Design review of a nanobody against an Escherichia coli DUF3168 protein

A lone tryptophan marks the binding site on this DUF3168 domain-containing protein from Escherichia coli. It sits on a beta strand with backbone available for pairing, near a largely hydrophobic stretch of helix. All structures and outcomes here were computed, and none was measured.

Target sequence: MVSDTASDVLDGQAESRITVQIDVWATVPDDADNIREQALDAVRKLAPSVISKTQGYDPDSRLSRATLEFQVIA

Starting nanobody: DVQLVESGGGLVQPGGSLRLSCAASGRTLSIALTGWFRQAPGKAREFVVAIDFLGKTNDAVSLEGRFTISRDNAKNTVYLQINSLRPEDTAVYYCASSRRGVVGGIFRERFFDYWGQGTLVTVSS

The predicted pose of the binder on its target:
């Protein structure tokens, strides 16, 4: 309840880095990759950092996955 | 802790309209997959509509476009607009959201990690 919280509020300097993980699912890999790039373009205004891209395939659902992971200051 | 709180349910007449709200805390909906499900008495819970990180929506085809989702990022709230209400729309409506972002328009119930308690919509015949 006390001093640490009040100090942080008054100072206004506290920032958090959050990790955002986005999965794109599509029936073919090229579609998943394309949509992931659209997602990356959409988040550029958030000044993302530590950008990571991976690919995969889920045999149970027979869907391709493209994953985008990045950090933003919240 | 993530909480999703639905509101706006009630009794409406056939042909009417209703807007449900889902306010979230502990989770930013603008970077999540968020959607609505419903469960009628004696039936399995079914998908209604969802909105993804990019703002793309996907609704159940059987609902004939009568259900529209929207998101207000400033209020961290999603809405469900239900038009042309029918008695078969009587159900408990649940808001649900994902821990990870999901895009691409393929939405499975297993993608939703957080669930609200539901709000009852009754359409009198």
């Amino acid at each position: 309840m006390v001093s640490d919280t009040a100090s942080d509020v008054l100072d206004g300097q506290a920032e958090s880095r959050i990790t955002v993980q986005i999965d794109v699912w599509a029936t073919v890999p090229d579609d998943a990759d394309n949509i992931r790039e659209q997602a990356l373009d959409a988040v550029r205004k958030l000044a993302p950092s530590v950008i990571s891209k991976t690919q995969g395939y889920d045999p149970d659902s027979r869907l391709s996955r493209a994953t985008l992971e990045f950090q933003v200051i919240a | 802790d993530v909480q999703l709180v639905e509101s706006g349910g009630g009794l409406v007449q056939p042909g009417g309209s209703l807007r449900l709200s889902c306010a979230a805390s502990g989770r930013t909906l603008s970077i999540a997959l968020t959607g609505w499900f419903r469960q009628a008495p004696g039936k399995a819970r079914e998908f209604v509509v969802a909105i993804d990180f990019l703002g793309k929506t996907n609704d159940a085809v059987s609902l004939e476009g009568r259900f529209t989702i929207s998101r207000d990022n400033a209020k961290n709230t999603v809405y469900l607009q239900i038009n042309s209400l029918r008695p078969e729309d009587t159900a408990v409506y649940y808001c649900a959201s994902s821990r990870r972002g999901v895009v691409g328009g393929i939405f499975r119930e297993r993608f939703f990690d957080y669930w609200g308690q539901g709000t009852l919509v009754t359409v009198s015949s």

Numbering is sequential along each chain, rather than by an antibody scheme. In the starting binder, CDR3 residues Gly101 and Val103 made backbone hydrogen bonds to the target strand, while Ile106 and Phe111 lay against target Trp25. Each candidate was built on and compared with the template, meaning the best design so far.

1. I31Y+G101D changed binder Ile31 in CDR1, which had no steady contact, and Gly101, whose backbone bonded to target Gln21 and Asp23. Predicted affinity was lower. No reliable pose emerged, though an aspartate near target Asp23 may have been repelled.

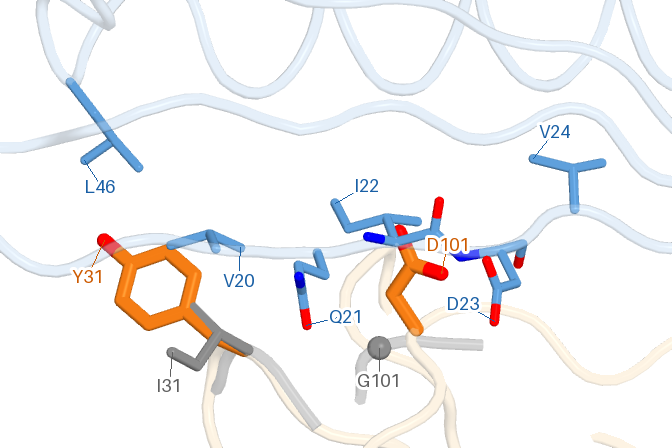
I31Y+G101D is overlaid on the template pose near target Val20, Gln21 and Asp23, with old side chains gray, new ones orange and target residues blue. Each close-up shows one of several predicted models, with close polar atoms joined by dashes; the text counts only contacts that most of the models share.

2. G101V+I106N put a branched side chain on the strand-pairing glycine and a polar one in place of binder Ile106, which touched target Trp25 and Leu63. Computed binding went down, and the binder could not be placed with confidence. Strand crowding or lost hydrophobic contact could have been responsible.

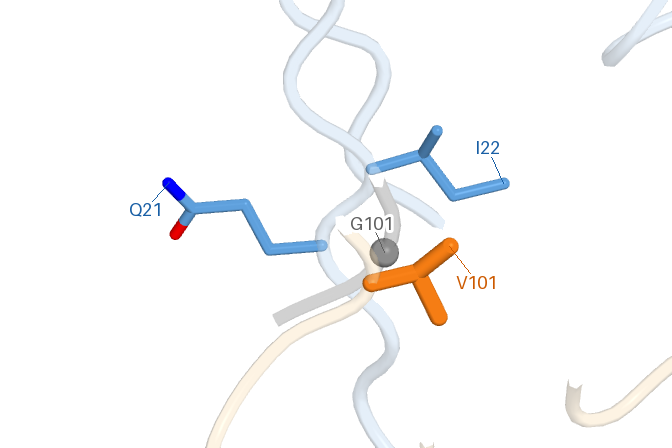
G101V is shown beside target Gln21 and Ile22.

3. I106L+R110Y reshaped the same contact with target Trp25 and Leu63 and replaced CDR3 Arg110, which formed a salt bridge with target Asp58. The candidate ranked lower. Its pose was uncertain, but tyrosine could not have kept the charge pair, which may have contributed.

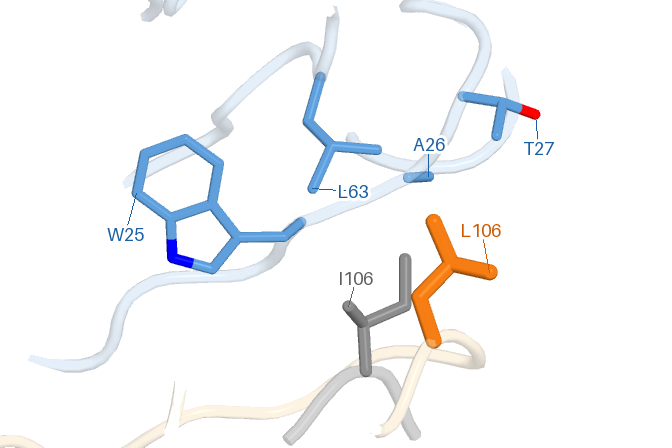
I106L is shown with target Trp25 and Leu63.

4. I31F placed an aromatic ring at the CDR1 position that lacked a steady partner. The modelled interface improved, and this became the template. Phe31 reached target Val20 and Leu46, probably covering unused hydrophobic surface between strand and helix. The pose shifted, and binder Val103 gained a backbone bond to target Trp25 while losing contact with Ile22.

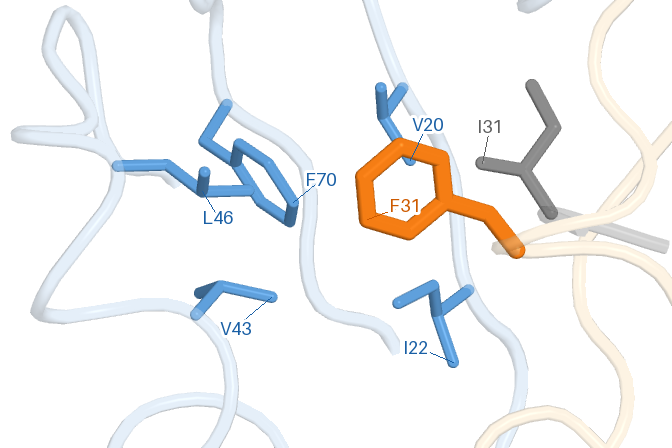
I31F is shown among target Val20, Val43, Leu46 and Phe70.

5. F31V+G104R shrank the binder residue lying against target Val20 and Leu46 and enlarged CDR3 Gly104, which grazed target Trp25. Predicted binding was greatly reduced, with no dependable pose. Valine probably lacked the ring's reach, and arginine may have crowded the loop.

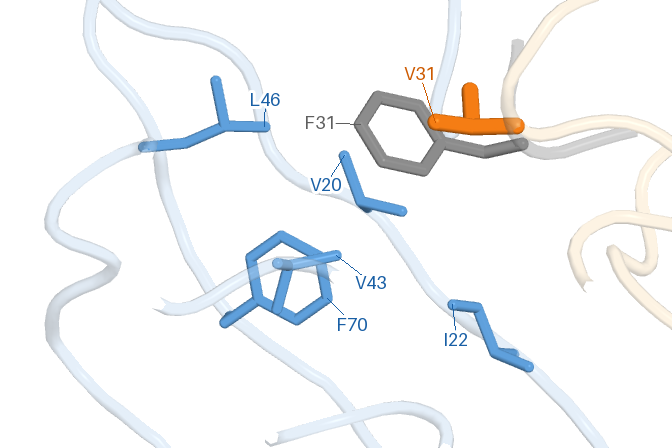
F31V is overlaid on the template pose near target Val20 and Leu46.

6. F53L+V103I changed CDR2 Phe53, which touched target Ile22, Ala39 and Val43, and CDR3 Val103, which rested on target Val24 and bonded to Asp23 and Trp25. Predicted affinity was much higher, and both changes were carried forward. Leu53 kept only the Ile22 contact. Ile103 retained valine's interactions and added target Ile22 and Ile35, suggesting that its extra carbon filled space between strand and helix.

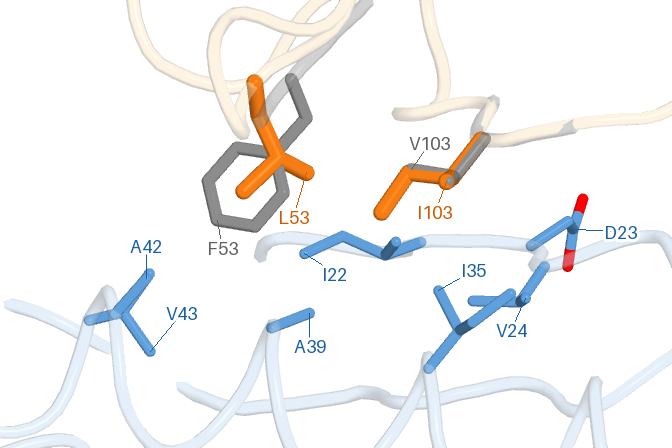
F53L+V103I is shown with target Ile22, Val24, Ile35 and Ala39.

7. L53F restored the CDR2 ring where leucine touched only target Ile22. Predicted binding was essentially unchanged, so the template kept Leu53. Phe53 added target Ala39, Ala42 and Val43, while binder Phe31 lost Val43. This reversal pointed to V103I as the source of the preceding gain.

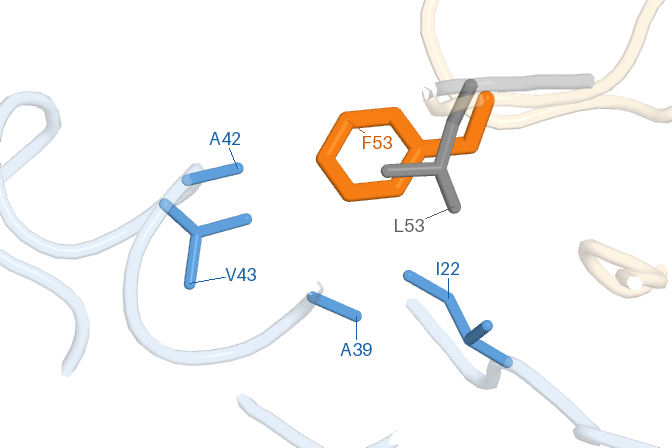
L53F is shown with target Ile22, Ala39, Ala42 and Val43.

8. L53T+G104Q introduced polar side chains at binder Leu53, against target Ile22, and binder Gly104, at the fringe of target Trp25. Computed binding went down sharply, and the pose was unresolved. Threonine may have covered Ile22 poorly, or glutamine may not have fitted the loop.

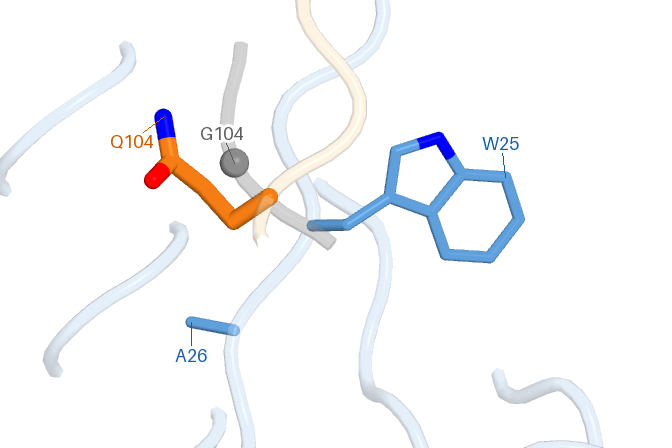
G104Q is overlaid on the template pose beside target Trp25 and Ala26.

9. G101V+I106D changed the glycine paired with target Gln21 and Asp23 and the isoleucine touching target Leu63. The modelled interface deteriorated. Val101 kept the backbone bonds and met target Ile22, but Asp106 found no steady partner. In a shifted pose, binder Leu53 lost Ile22, binder Phe31 traded target Val43 and Phe70 for Ile18, and binder Leu54 gained target Ala42. Valine may have displaced useful packing, and aspartate probably suited Leu63 poorly.

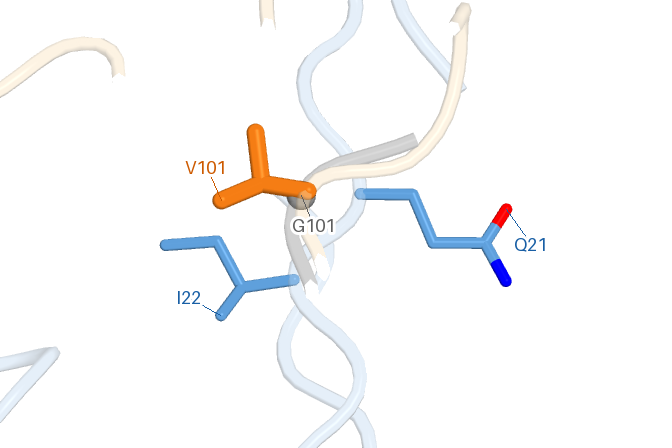
G101V is shown against target Gln21 and Ile22.

10. F107L+F111T removed two CDR3 rings: Phe107, with no steady contact, and Phe111, which lay against target Trp25. This candidate ranked higher and became the template. Neither new residue held a steady contact, and binder Ile103 lost target Ile22, so the contacts did not explain the gain.

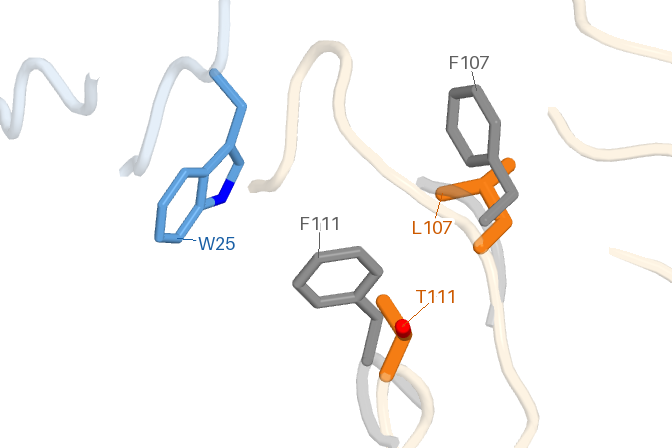
F107L+F111T is shown with target Trp25.

11. F31Q+I103Y changed binder Phe31, by then surrounded by target Val20, Val43, Leu46, Phe70 and Val72, and the strand-pairing Ile103, which touched target Val24 and Ile35. Predicted affinity was far lower, and no pose was trustworthy. Glutamine was probably too polar for its patch, and tyrosine may have been too large.

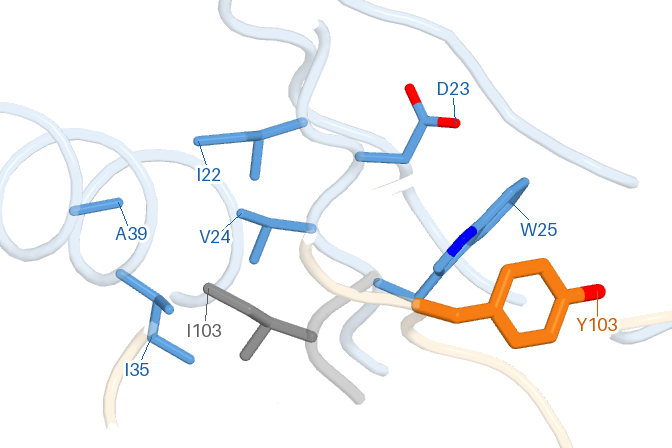
I103Y is overlaid on the template pose near target Val24 and Ile35.

12. L53F again replaced the CDR2 leucine touching target Ile22, this time on the newer template. It ranked about level and was not kept. The ring added target Ala39, Ala42 and Val43, and binder Ile103 regained Ile22, suggesting that further packing here offered little.

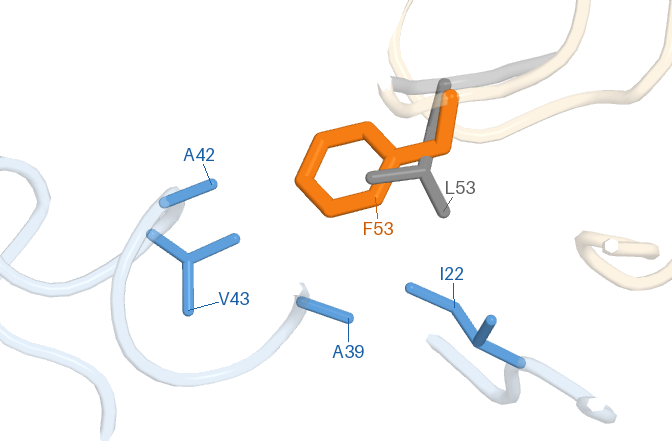
L53F is shown beside target Ile22, Ala39, Ala42 and Val43.

13. I103W+G104I enlarged binder Ile103, against target Val24 and Ile35, and the adjacent glycine that skimmed target Trp25. The modelled interface deteriorated severely, leaving no reliable pose. Bulk at either position could have prevented the backbones from pairing.

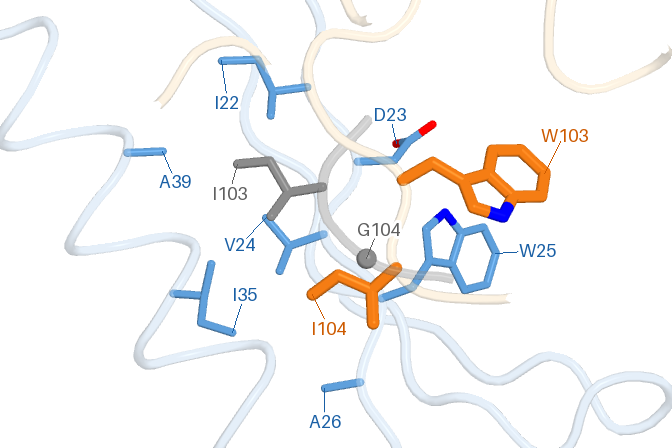
I103W+G104I is overlaid on the template pose near target Val24, Trp25 and Ile35.

14. R100L+G101K replaced CDR3 Arg100, which hydrogen-bonded to target Gln21 and formed a salt bridge with Asp23, and the glycine paired with the same residues. Computed binding dropped steeply, and placement was uncertain. Leucine could not supply arginine's polar contacts, and lysine may have obstructed the strand.

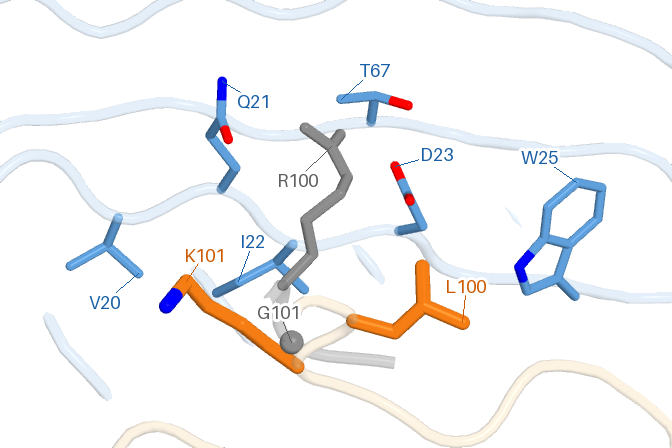
R100L+G101K is overlaid on the template pose near target Gln21 and Asp23.

15. F31W+L54V enlarged the CDR1 ring in the hydrophobic patch and shortened CDR2 Leu54, which brushed target Ile35, Gln38, Ala39 and Ala42. The candidate ranked far lower. Trp31 touched target Val20, Val43, Leu46 and Phe70 but missed Val72, and Val54 had no steady contact. Poorer fit at either site was plausible, though these modest differences did not fully explain the drop.

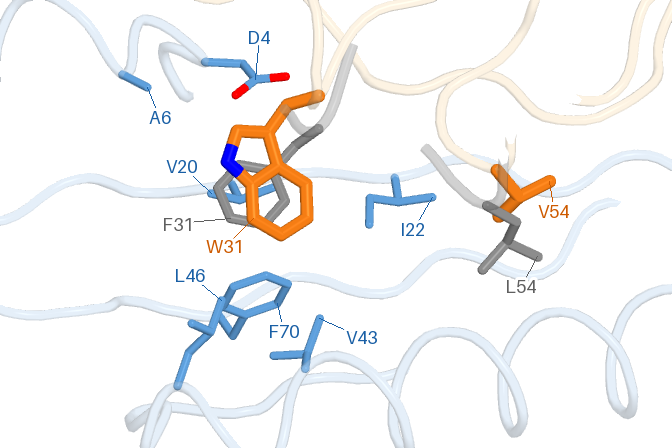
F31W+L54V is shown with target Val20, Val43, Leu46 and Phe70.

16. V102H+G104I changed two CDR3 residues in light contact with target Trp25, the valine also grazing Asp23. Predicted binding was strongly reduced, without a confident placement. Larger side chains flanking binder Ile103 may have distorted the paired segment.

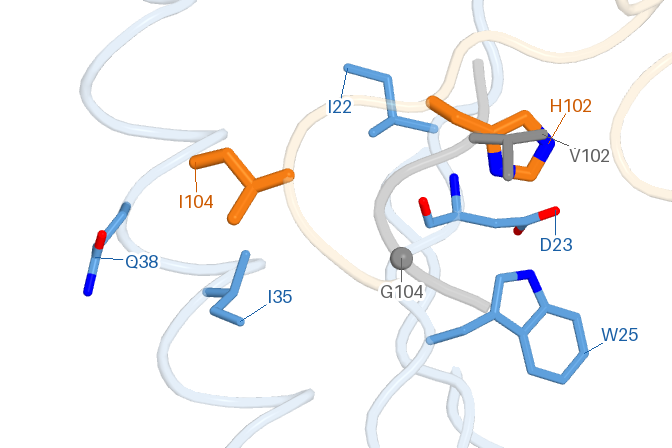
V102H+G104I is shown with target Asp23, Trp25 and Ile35.

17. G101V alone replaced the glycine bonded to target Gln21 and Asp23. Predicted affinity was much lower. Val101 kept those bonds and touched target Ile22, but the pose shifted: binder Leu53 lost Ile22, and binder Arg100 lost its hydrogen bond to Gln21. Binder Phe31 exchanged target Val43 for Ile18 and Ala74, while binder Ile103 regained Ile22. The added side chain apparently pushed the binder into a poorer position.

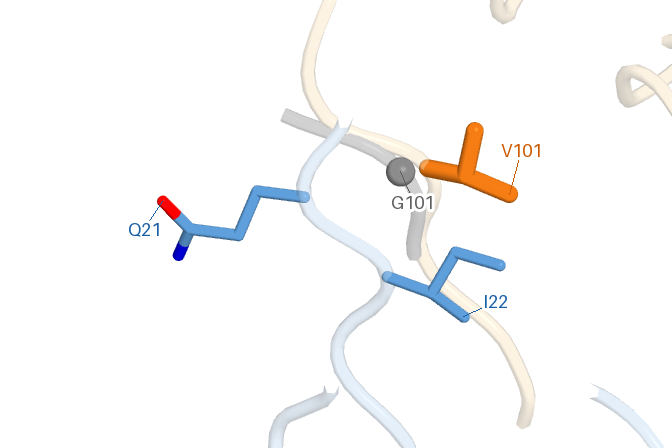
G101V is shown next to target Gln21 and Ile22.

The best design was candidate 10, which carried I31F+F53L+V103I+F107L+F111T. It ranked far higher than the start, with a confidently predicted interface.

Final sequence: DVQLVESGGGLVQPGGSLRLSCAASGRTLSFALTGWFRQAPGKAREFVVAIDLLGKTNDAVSLEGRFTISRDNAKNTVYLQINSLRPEDTAVYYCASSRRGVIGGILRERTFDYWGQGTLVTVSS

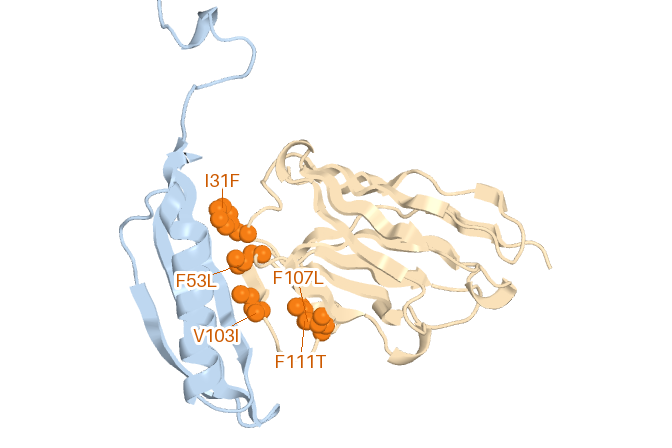
The final complex is shown with the target pale blue, the binder pale orange and side chains that differ from the start as orange spheres.

The predictions favored a binder that paired its CDR3 backbone with target Gln21, Asp23 and Trp25 and filled the neighboring hydrophobic surface. That meant glycine at binder position 101, isoleucine at 103 to reach target Val24 and Ile35, and phenylalanine at 31 for the patch around target Val20 and Leu46. Binder Arg100 supplied the charge partner for target Asp23. Position 53 accepted leucine or phenylalanine, and a ring at 111 against the target's tryptophan was dispensable.

The clearest thing to avoid was a side chain at 101, where valine alone reduced predicted binding. Candidates also ranked lower when they replaced binder Arg100, Gly104 or Ile106, put an aromatic residue at 103, or exchanged Phe31 for a smaller, polar or larger residue. Those changes always came in pairs, so their individual costs remained uncertain.